Scientist: The target is a DUF4261 domain-containing protein from Paenibacillus.
Target sequence: MGQELVNQIDTTYSVELLFEEVPIVDVDKIAKDLFRNFGINIVLNNDDNEVVIITFTDYQVEIQEGVILNVQYIFNRSYSQVDNKRIAPALQQTWDFEKANETVCRAKYSCLLSDVFASQLDYRSRVELFNIVLLTILKNTNCIAVNWKSSQKISDPESFISRFENGEYLNGALNVRMFKLEQTNDEMIMDTVGLSGLGLPDIQCRFNNITSSEIASLLYGYGNYIFENGDIFEDGDSLDGTGEIQKWICKREMSLLNPKRVVLNIKPQK
Starting nanobody, numbered straight along the chain: EVQLVESGGGVVQPGGSLRLSCVASRIPSRLGYLAWYRQTPGNQRDWLATILFRNIANYADSVKGRFTVSRDNAKNTVYLQMNSLRPEDTALYYCRDTVRDYWGQGTLVTVSS

In silico complex, binder last:
């Protein structure tokens, strides 16, 4: 990636699984369901009471010339106490989970699910595998909330399952955030979070006198489009609008918001 | 509502080939999570093959190397190409949406001389 503005791919992709009661996780049932429903073959190393290593024998990556490894996930069954301060930023930018605050307040335990050696997979396959594993875990556990580290949002397990069933494959992996810019006349900024860790640009829009619902529609729409088609937009490209503004112009730049990353900044075409 | 319709079954001699089709209607998204199963009388449905959203295909050991699953998104169709058929492949073949748990009605394959 010489001098181009591109995002670095995250070496791990992780979620926290939150539980009200001591987690009950039947890893053998999860393995059976992965195989029976998706034909995914795994080898479990669960000799450690705290950590399960899940090796995906059909998913291989080359980490350097001649070195081929299987993709692995780590599921940490050694649950931690929930730290509400750590979770608060995701709660503030969670818009599709009405009882998120109440639910997270009930959470007493967390388990971590992370991929390992998966950053070399095609990013679409990486997210697909992660979603399938997460879906299978959620159907087989008493998890009450999912904290997405990459997209900085909290998911309701029942809603994640239902939306995945309806083909919304980024319903946890992609988030749209909204902030009011201080010391401005009602100026807002909205962005996507979740694409930059996959090596794609997120989308950013600074605006006024436009409804946030129109911008949200635009950002979710083009965020999904970028995920499906890759990093295909060039500076000056025109994007179709989803509301009153018919055309938008994009420019690749560093984000105005944290985390600092490469984004496609969009604004109305004159 | 999702509707899955299998077709392409029939009678074939050992060593022969068939291609089964599964056409999906009213799917809100792409055909990422369809799988093929088969069933003989008095037995459970056995998983055969799954095609994932990114064209990664997984196969049961009993059919690996003989069966190939593929997808045509433009036609909302998943295919099962079955080669080197054996009498023990005789069964009712189903496609299933493994996420939503919808099943087709099945298509019969008979392999006999």
């Amino acid at each position: 990636m010489g001098q181009e503005l591109v995002n670095q791919i995250d070496t791990t992709y992780s979620v926290e699984l939150l539980f009200e009661e001591v987690p009950i996780v039947d890893v053998d049932k999860i393995a059976k369901d992965l195989f029976r429903n998706f034909g995914i073959n795994i080898v479990l190393n669960n000799d450690d009471n705290e950590v399960v290593i899940i090796t995906f024998t059909d998913y291989q990556v080359e980490i350097q010339e001649g070195v081929i490894l299987n993709v692995q996930y780590i599921f940490n069954r050694s649950y931690s106490q929930v730290d509400n301060k750590r979770i608060a930023p995701a709660l503030q930018q969670t818009w599709d989970f009405e009882k998120a605050n109440e639910t997270v307040c009930r959470a007493k335990y967390s388990c971590l699910l992370s991929d390992v050696f998966a950053s070399q997979l095609d990013y679409r396959s990486r997210v697909e595998l992660f979603n399938i594993v997460l879906l299978t875990i959620l159907k087989n556990t008493n998890c009450i909330a999912v904290n997405w580290k990459s997209s900085q949002k909290i998911s309701d397990p029942e809603s994640f399952i239902s939306r995945f069933e309806n083909g919304e494959y980024l319903n946890g992996a992609l988030n749209v955030r909204m902030f009011k810019l201080e010391q401005t006349n009602d100026e807002m900024i909205m962005d996507t979070v979740g694409l930059s860790g996959l090596g794609l640009p997120d989308i950013q829009c600074r605006f006024n006198n436009i409804t946030s619902s129109e911008i949200a529609s635009l950002l979710y729409g083009y965020g999904n489009y970028i995920f499906e088609n890759g990093d295909i937009f060039e500076d000056g490209d025109s994007l179709d609008g989803t509301g009153e503004i018919q055309k938008w112009i994009c420019k690749r730049e560093m984000s105005l918001l944290n985390p600092k990353r490469v984004v496609l900044n969009i604004k109305p075409q004159k | 509502e999702v509707q899955l319709v299998e077709s392409g079954g029939g009678v074939v001699q050992p060593g022969g080939s068939l291609r089964l089709s599964c056409v999906a209607s009213r799917i809100p998204s792409r055909l990422g999570y369809l799988a093929w199963y088969r069933q003989t009388p008095g037995n459970q449905r056995d998983w055969l093959a799954t095609i994932l959203f990114r064209n990664i295909a997984n196969y049961a050991d009993s059919v690996k190397g003989r069966f190939t699953v593929s997808r045509d998104n433009a036609k909302n169709t998943v295919y099962l190409q079955m080669n080197s058929l054996r009498p023990e492949d005789t069964a009712l073949y189903y496609c299933r949406d493994t996420v939503r748990d919808y099943w087709g009605q099945g298509t019969l394959v008979t392999v006999s001389s």
Both structures and binding outcomes here are computed, not measured: they are predictions that rest on a model's own score for the interface. At the first step, the change is Y33->V, in the binder's CDR1. Does it weaken binding?

Colleague: What Y33 touches at this point is unknown, because the model can't place the starting nanobody reliably on the target. Yes, the change is predicted to weaken binding. V33 gives no reliable placement either, so no contacts explain the result. The parent sequence stays as it was.

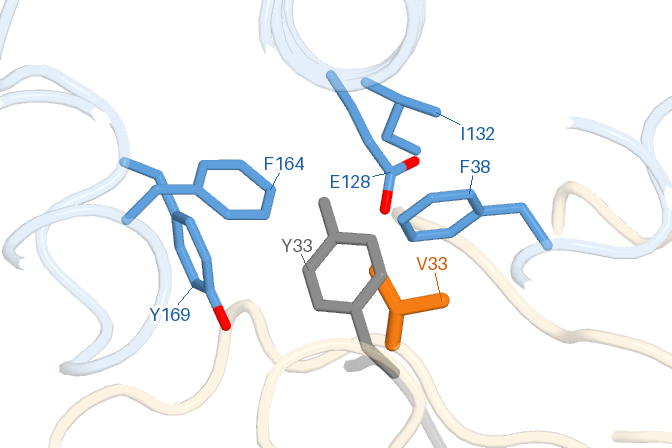
Close-up of Y33->V, with the old side chain gray, the new one orange, and the target's F38, E128, I132, F164 and Y169 blue. Throughout, dashed lines are the polar contacts of just the one model drawn; the text goes by what most predictions agree on, which may be fewer bonds.

Scientist: Next step, N58->A in CDR2. Should I expect it to leave binding to the target intact, or change it?

Colleague: N58 has no dependable contacts to describe, for the same reason as before. Change it, for the worse, according to the prediction. Alanine gives up asparagine's polar group, which may matter, but with no trustworthy pose on either side that is only a guess. The change is dropped.

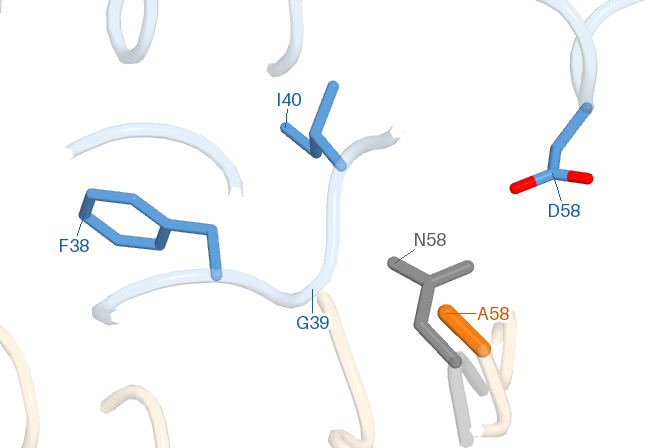
Close-up of N58->A, with the target's F38, G39, I40 and D58.

Scientist: Now F53->R, also in CDR2, where the old residue's contacts are again unknown. Would you class it as affinity-enhancing, affinity-reducing or neutral?

Colleague: Affinity-enhancing, by prediction, and the model now settles on a pose. R53 forms a salt bridge with the target's E228, lies against E128 and Y169, and makes a hydrogen bond to E128 through its own backbone. A positive side chain beside two acidic residues is a plausible reason. R53 joins the parent sequence.

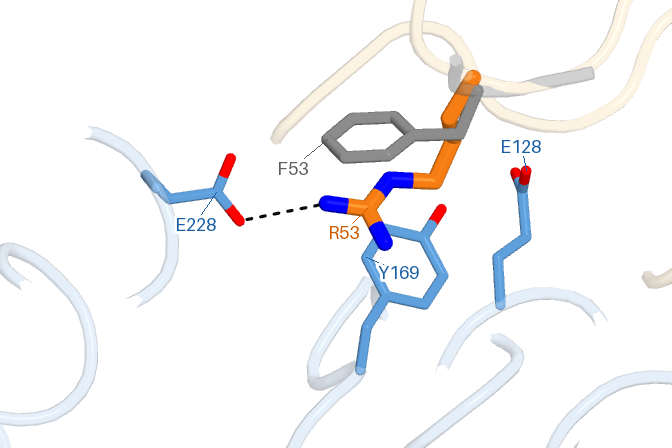
Close-up of F53->R, with the target's E128, Y169 and E228.

Scientist: With a pose to read, Y33 turns out to touch the target's F38, E128, I132, F164 and Y169, and to hydrogen-bond with E128. Suppose this parent sequence acquires Y33->V. Which way would binding move?

Colleague: Downward, most likely, and by a large margin. The model loses its reliable placement, so V33 has no contacts to report. Valine has neither an aromatic ring nor a hydroxyl, so it can't replace what tyrosine offers both the greasy residues and E128. Y33 stays.

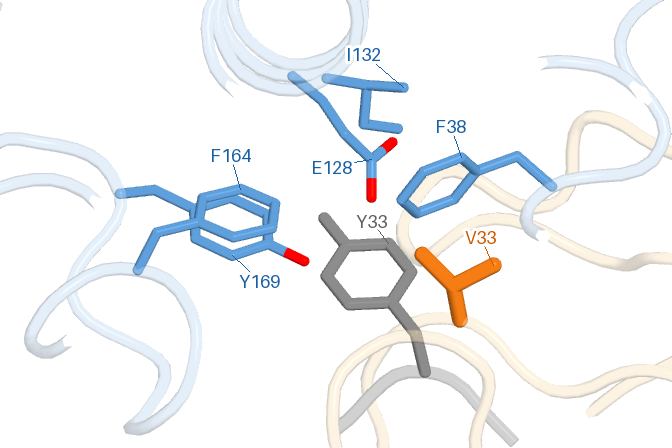
Close-up of Y33->V in the parent sequence carrying R53, with the target's F38, E128, I132, F164 and Y169.

Scientist: On to CDR3 and V99->L. V99 sits against F38, L135, F164 and E165 of the target, and its backbone hydrogen-bonds to K139. Does the change give the target a stronger partner than the parent sequence?

Colleague: Yes, a stronger partner, as modelled. L99 keeps F38, F164 and E165 but loses L135 and the K139 bond. Elsewhere, the binder's L52 gains F38 and I132, and R54 gains E128, while Y37 loses a hydrogen bond to the backbone of R36 and W47 loses its contacts with R36 and G39. Leucine's extra greasy bulk may suit the two phenylalanines, though the mixed contacts don't settle it. L99 is carried forward.

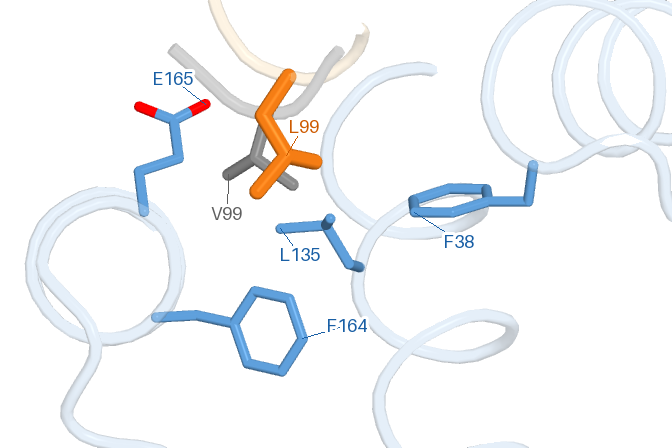
Close-up of V99->L, with the target's F38, L135, F164 and E165.

Scientist: Back to CDR1 for Y33->F. In the current parent sequence, Y33 touches F38, E128, I132 and F164 and still hydrogen-bonds with E128. Is the change likely to strengthen binding?

Colleague: No, it probably weakens it, and the predicted drop is large. The reliable pose disappears again. Phenylalanine keeps the ring and lacks only the hydroxyl, so the hydrogen bond to E128 looks important. The parent sequence keeps Y33.

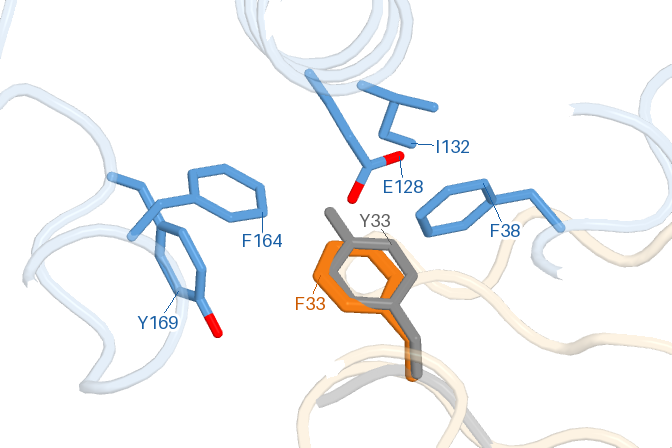
Close-up of Y33->F, with the target's F38, E128, I132, F164 and Y169.

Scientist: The next step is D101->Y, in CDR3. D101 makes only slight contact with the target's R36. Does the change weaken binding?

Colleague: Yes, it does, and severely, by prediction. Y101 leaves the model without a dependable pose. The change removes a negative charge near a positive residue, which may contribute, but so slight a contact doesn't really explain so large a loss. D101 is retained.

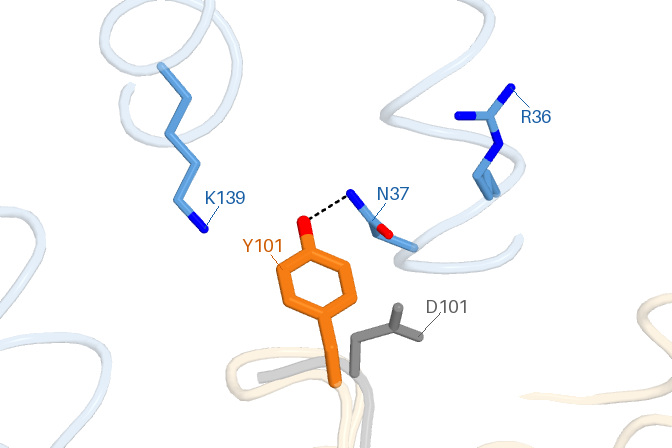
Close-up of D101->Y, with the target's R36, N37 and K139.

Scientist: Then R54->F in CDR2. R54 lies along the target's R124, S125 and E128 and forms a salt bridge with E228. Should I expect binding to stay intact or change?

Colleague: Change, for the better, the model says. F54 gives up the salt bridge and S125, keeps R124 and E128, and adds Y169 and F227, with a backbone hydrogen bond to E128. Elsewhere, W47 reaches G39, while the side chains of N58 and R100 hydrogen-bond to the backbones of F38 and E165. An aromatic ring probably suits the neighbouring Y169 and F227. F54 enters the parent sequence.

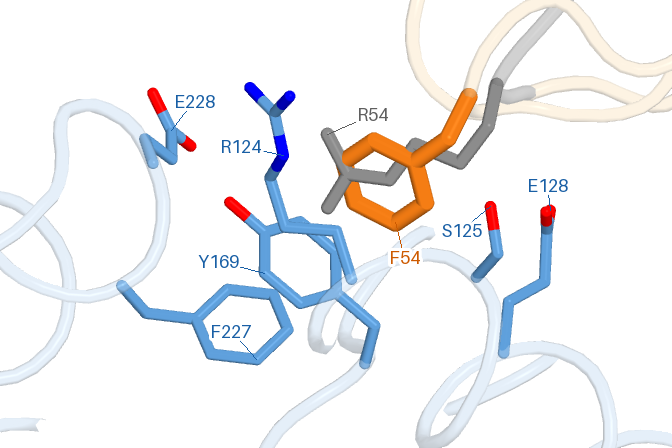
Close-up of R54->F, with the target's R124, S125, E128, Y169, F227 and E228.

Scientist: N58 in CDR2 now rests on the target's G39, and its side chain hydrogen-bonds to the backbones of F38 and G39. How would you classify N58->H: enhancing, reducing or neutral?

Colleague: Affinity-enhancing, as predicted. H58 swaps those backbone bonds for a hydrogen bond with Y59, and it touches G39, I40, D58 and Y59. L52 also gains E128, and R53 gains contact with G167 and a hydrogen bond to its backbone. Histidine's larger, aromatic yet polar side chain can both cover this patch and bond to Y59, which likely helps. H58 is kept.

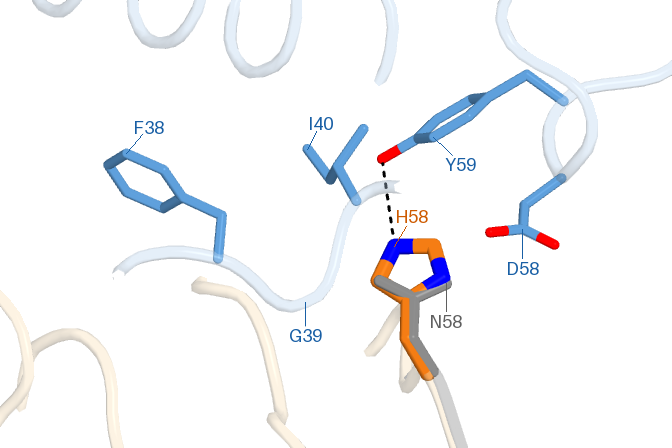
Close-up of N58->H, with the target's F38, G39, I40, D58 and Y59.

Scientist: In CDR3, the side chain of T98 hydrogen-bonds to the backbone of the target's N37 and rests against that residue. If the parent sequence takes on T98->V, which direction would binding move?

Colleague: Downward, most likely, and far. V98 still touches N37 and even adds F38, but its side chain can't hydrogen-bond, and that loss is the likeliest reason. Other contacts shift too: R53 loses G167 and R96 loses its bond to the backbone of R36, while F54 gains a backbone hydrogen bond to E128. T98 stays put.

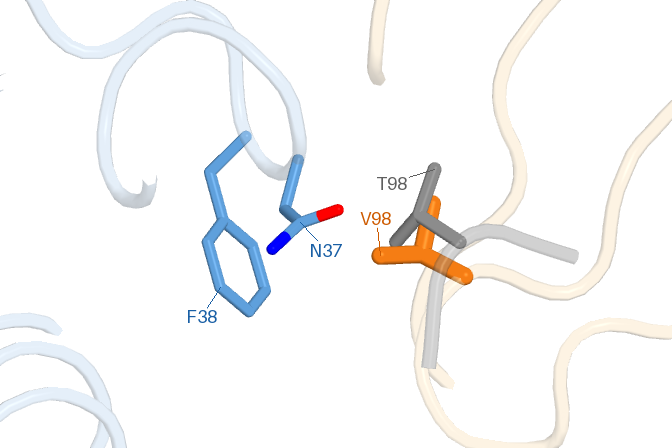
Close-up of T98->V, with the target's N37 and F38.

Scientist: S29, in CDR1, uses its side chain to hydrogen-bond to the backbone of the target's N166. Would S29->T make a stronger partner than the parent sequence?

Colleague: No, an equivalent one, by prediction. T29 keeps the same hydrogen bond, and L99 picks up contact with N37. Serine and threonine both carry a hydroxyl, which fits the flat result. The parent sequence remains unchanged, with S29.

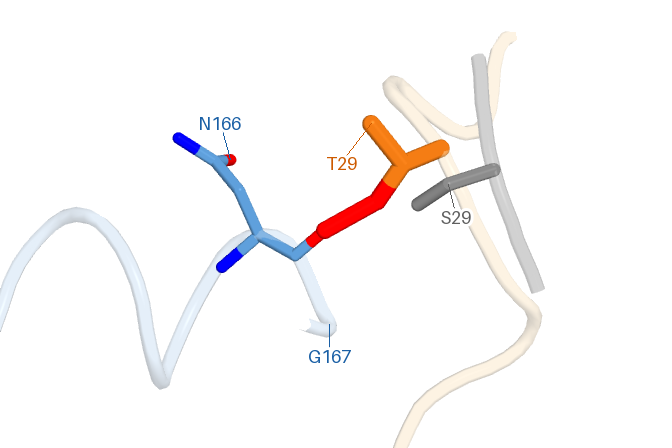
Close-up of S29->T, with the target's N166 and G167.

Scientist: This step pairs two changes, H58->G + R100->K. H58 touches G39, I40, D58 and Y59 and hydrogen-bonds with Y59, while the side chain of R100 hydrogen-bonds to the backbone of E165. Is the pair likely to strengthen binding?

Colleague: No, it probably weakens it, and greatly. G58 has no lasting contact with the target, and K100 only grazes E165. R53 also loses G167, though F54 gains a backbone hydrogen bond to E128. Glycine has no side chain to replace histidine's contacts, but the two changes came together, so the loss can't be assigned to either. Both are discarded.

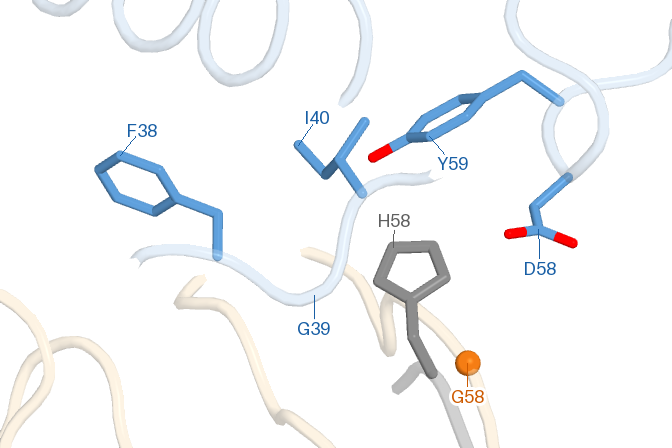
Close-up of H58->G, with the target's F38, G39, I40, D58 and Y59.

Scientist: F54 in CDR2 currently covers the target's R124, E128, Y169 and F227. Does F54->N weaken binding?

Colleague: Yes, it does, by prediction. N54 concentrates on E128, with hydrogen bonds from both its side chain and its backbone, and loses R124, Y169 and F227. Y33 gains Y169, but L52 loses E128 and R53 loses G167. A small polar side chain likely can't make up for the lost aromatic contacts. F54 is kept.

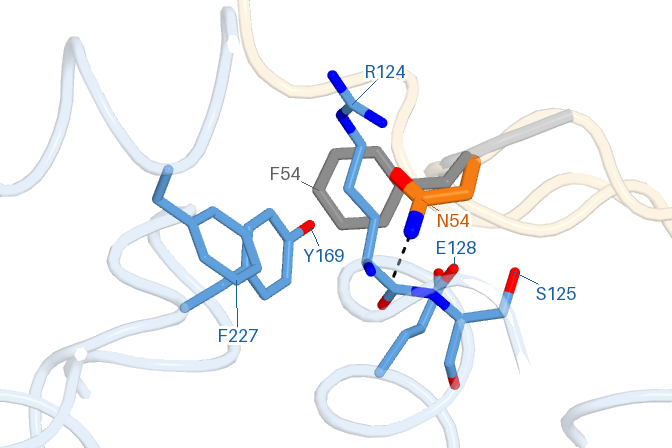
Close-up of F54->N, with the target's R124, S125, E128, Y169 and F227.

Scientist: Another change at Y33, which touches F38, E128, I132 and F164 and hydrogen-bonds with E128: Y33->W. Does binding stay intact, or change?

Colleague: It changes for the worse, and the predicted fall is large. No dependable pose survives. Tryptophan is aromatic but bulkier and has no hydroxyl, so a ring alone doesn't seem to be enough. The parent sequence holds on to Y33.

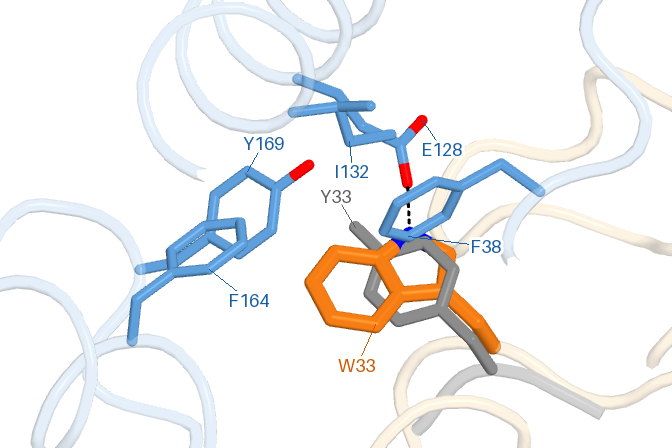
Close-up of Y33->W, with the target's F38, E128, I132, F164 and Y169.

Scientist: And Y33->R, judged against those same tyrosine contacts? Enhancing, reducing or neutral?

Colleague: Affinity-reducing, strongly so in the prediction, and again without a trustworthy pose. Arginine could in principle pair with the acidic E128, but it brings a charge and no ring to a spot lined by F38, I132 and F164. That mismatch is the probable cause. Y33 remains.

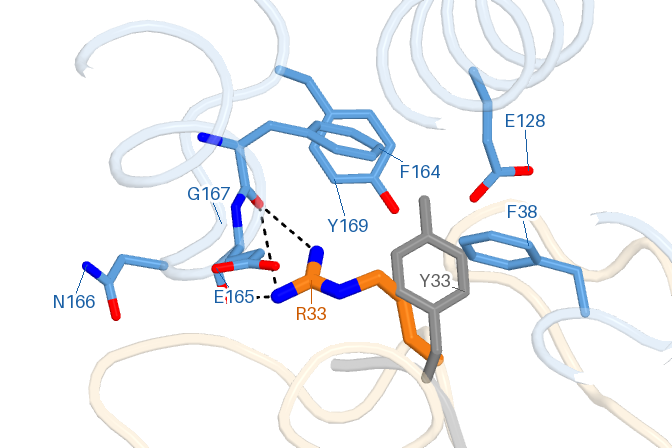
Close-up of Y33->R, with the target's F38, E128, F164, E165, N166, G167 and Y169.

Scientist: Two changes together next, R30->K + I56->V. R30, in CDR1, forms a salt bridge with the target's E228. I56, in CDR2, only brushes Y59 and S125. Where would binding go if the parent sequence acquired both?

Colleague: Upward, most likely. K30 gives up the salt bridge and rests on G167 instead, while V56 settles against Y59. L99 gains N37, and R53 loses its hydrogen bond to the backbone of G167. These contacts don't clearly explain the gain, and nothing separates the two changes. Both go into the parent sequence.

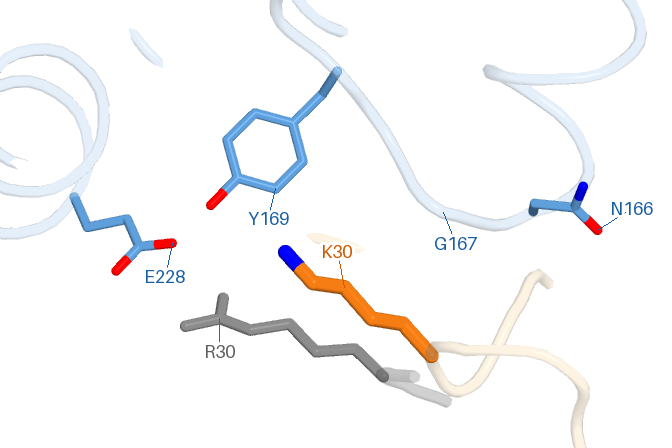
Close-up of R30->K, with the target's N166, G167, Y169 and E228.

Scientist: In this parent sequence, H58 touches G39, I40 and Y59 and hydrogen-bonds with Y59. Does H58->S give the target a stronger partner?

Colleague: No, a much weaker one, by prediction. S58 keeps only a side-chain hydrogen bond to the backbone of G39. K30 also loses G167, W47 loses G39 and L99 loses N37. Serine is polar but small and has no ring, so it probably can't cover the patch that histidine does. H58 stays.

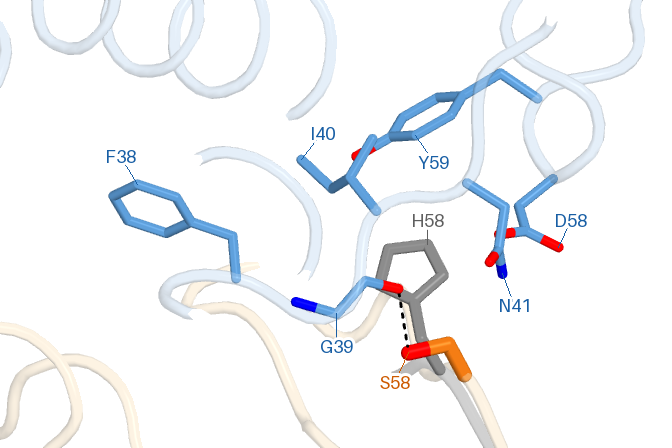
Close-up of H58->S, with the target's F38, G39, I40, N41, D58 and Y59.

Scientist: Which sequence is the best overall, then?

Colleague: The parent sequence as it now stands, with R30->K + F53->R + R54->F + I56->V + N58->H + V99->L. It is predicted to bind far better than the start, and its modelled pose is a confident one. Whether it really binds is unknown.
Final sequence: EVQLVESGGGVVQPGGSLRLSCVASRIPSKLGYLAWYRQTPGNQRDWLATILRFNVAHYADSVKGRFTVSRDNAKNTVYLQMNSLRPEDTALYYCRDTLRDYWGQGTLVTVSS

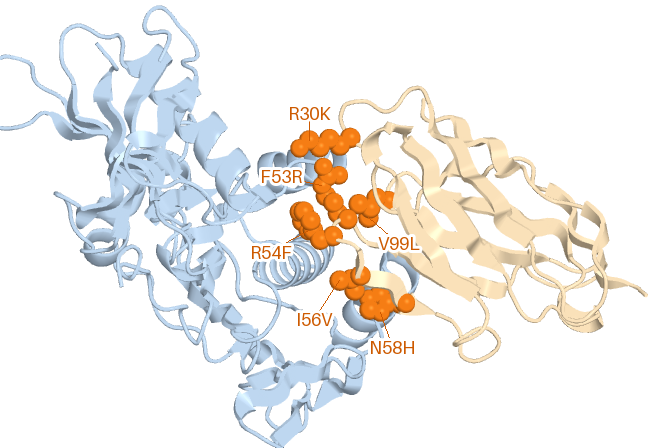
The whole final complex, with the target pale blue, the binder pale orange, and the side chains that differ from the start shown as orange spheres.

Scientist: So what does this target want from a binder?

Colleague: Above all, the predictions favor a tyrosine at position 33. It meets the target's F38, I132 and F164 while hydrogen-bonding with E128. Valine, phenylalanine, tryptophan and arginine all score worse there, so ring and hydroxyl seem to be needed together.

In CDR2, they favor an aromatic residue at 54, beside the target's Y169 and F227, over arginine or asparagine. At 58 they favor histidine, which covers G39, I40 and Y59 and bonds with Y59. Asparagine is second to it, and small replacements do poorly, though glycine was tried only alongside K100. Arginine at 53 is preferred to phenylalanine. Its salt bridge with E228 is absent from the final model, where it touches Y169 and bonds to E128 through its backbone, so charge may not be the whole story.

In CDR3, they favor threonine at 98, whose side chain bonds to the backbone of N37, and leucine over valine at 99, near F38 and F164. Aspartate at 101 is best left alone, at least as far as tyrosine is concerned, though the reason is unclear. R100 bonds to the backbone of E165, but its value was never isolated.

Position 29 accepts serine or threonine equally. K30 and V56 are favored only as a pair. The things to avoid are losing the hydroxyl at 33, shrinking the side chain at 58, and putting a purely greasy residue at 98.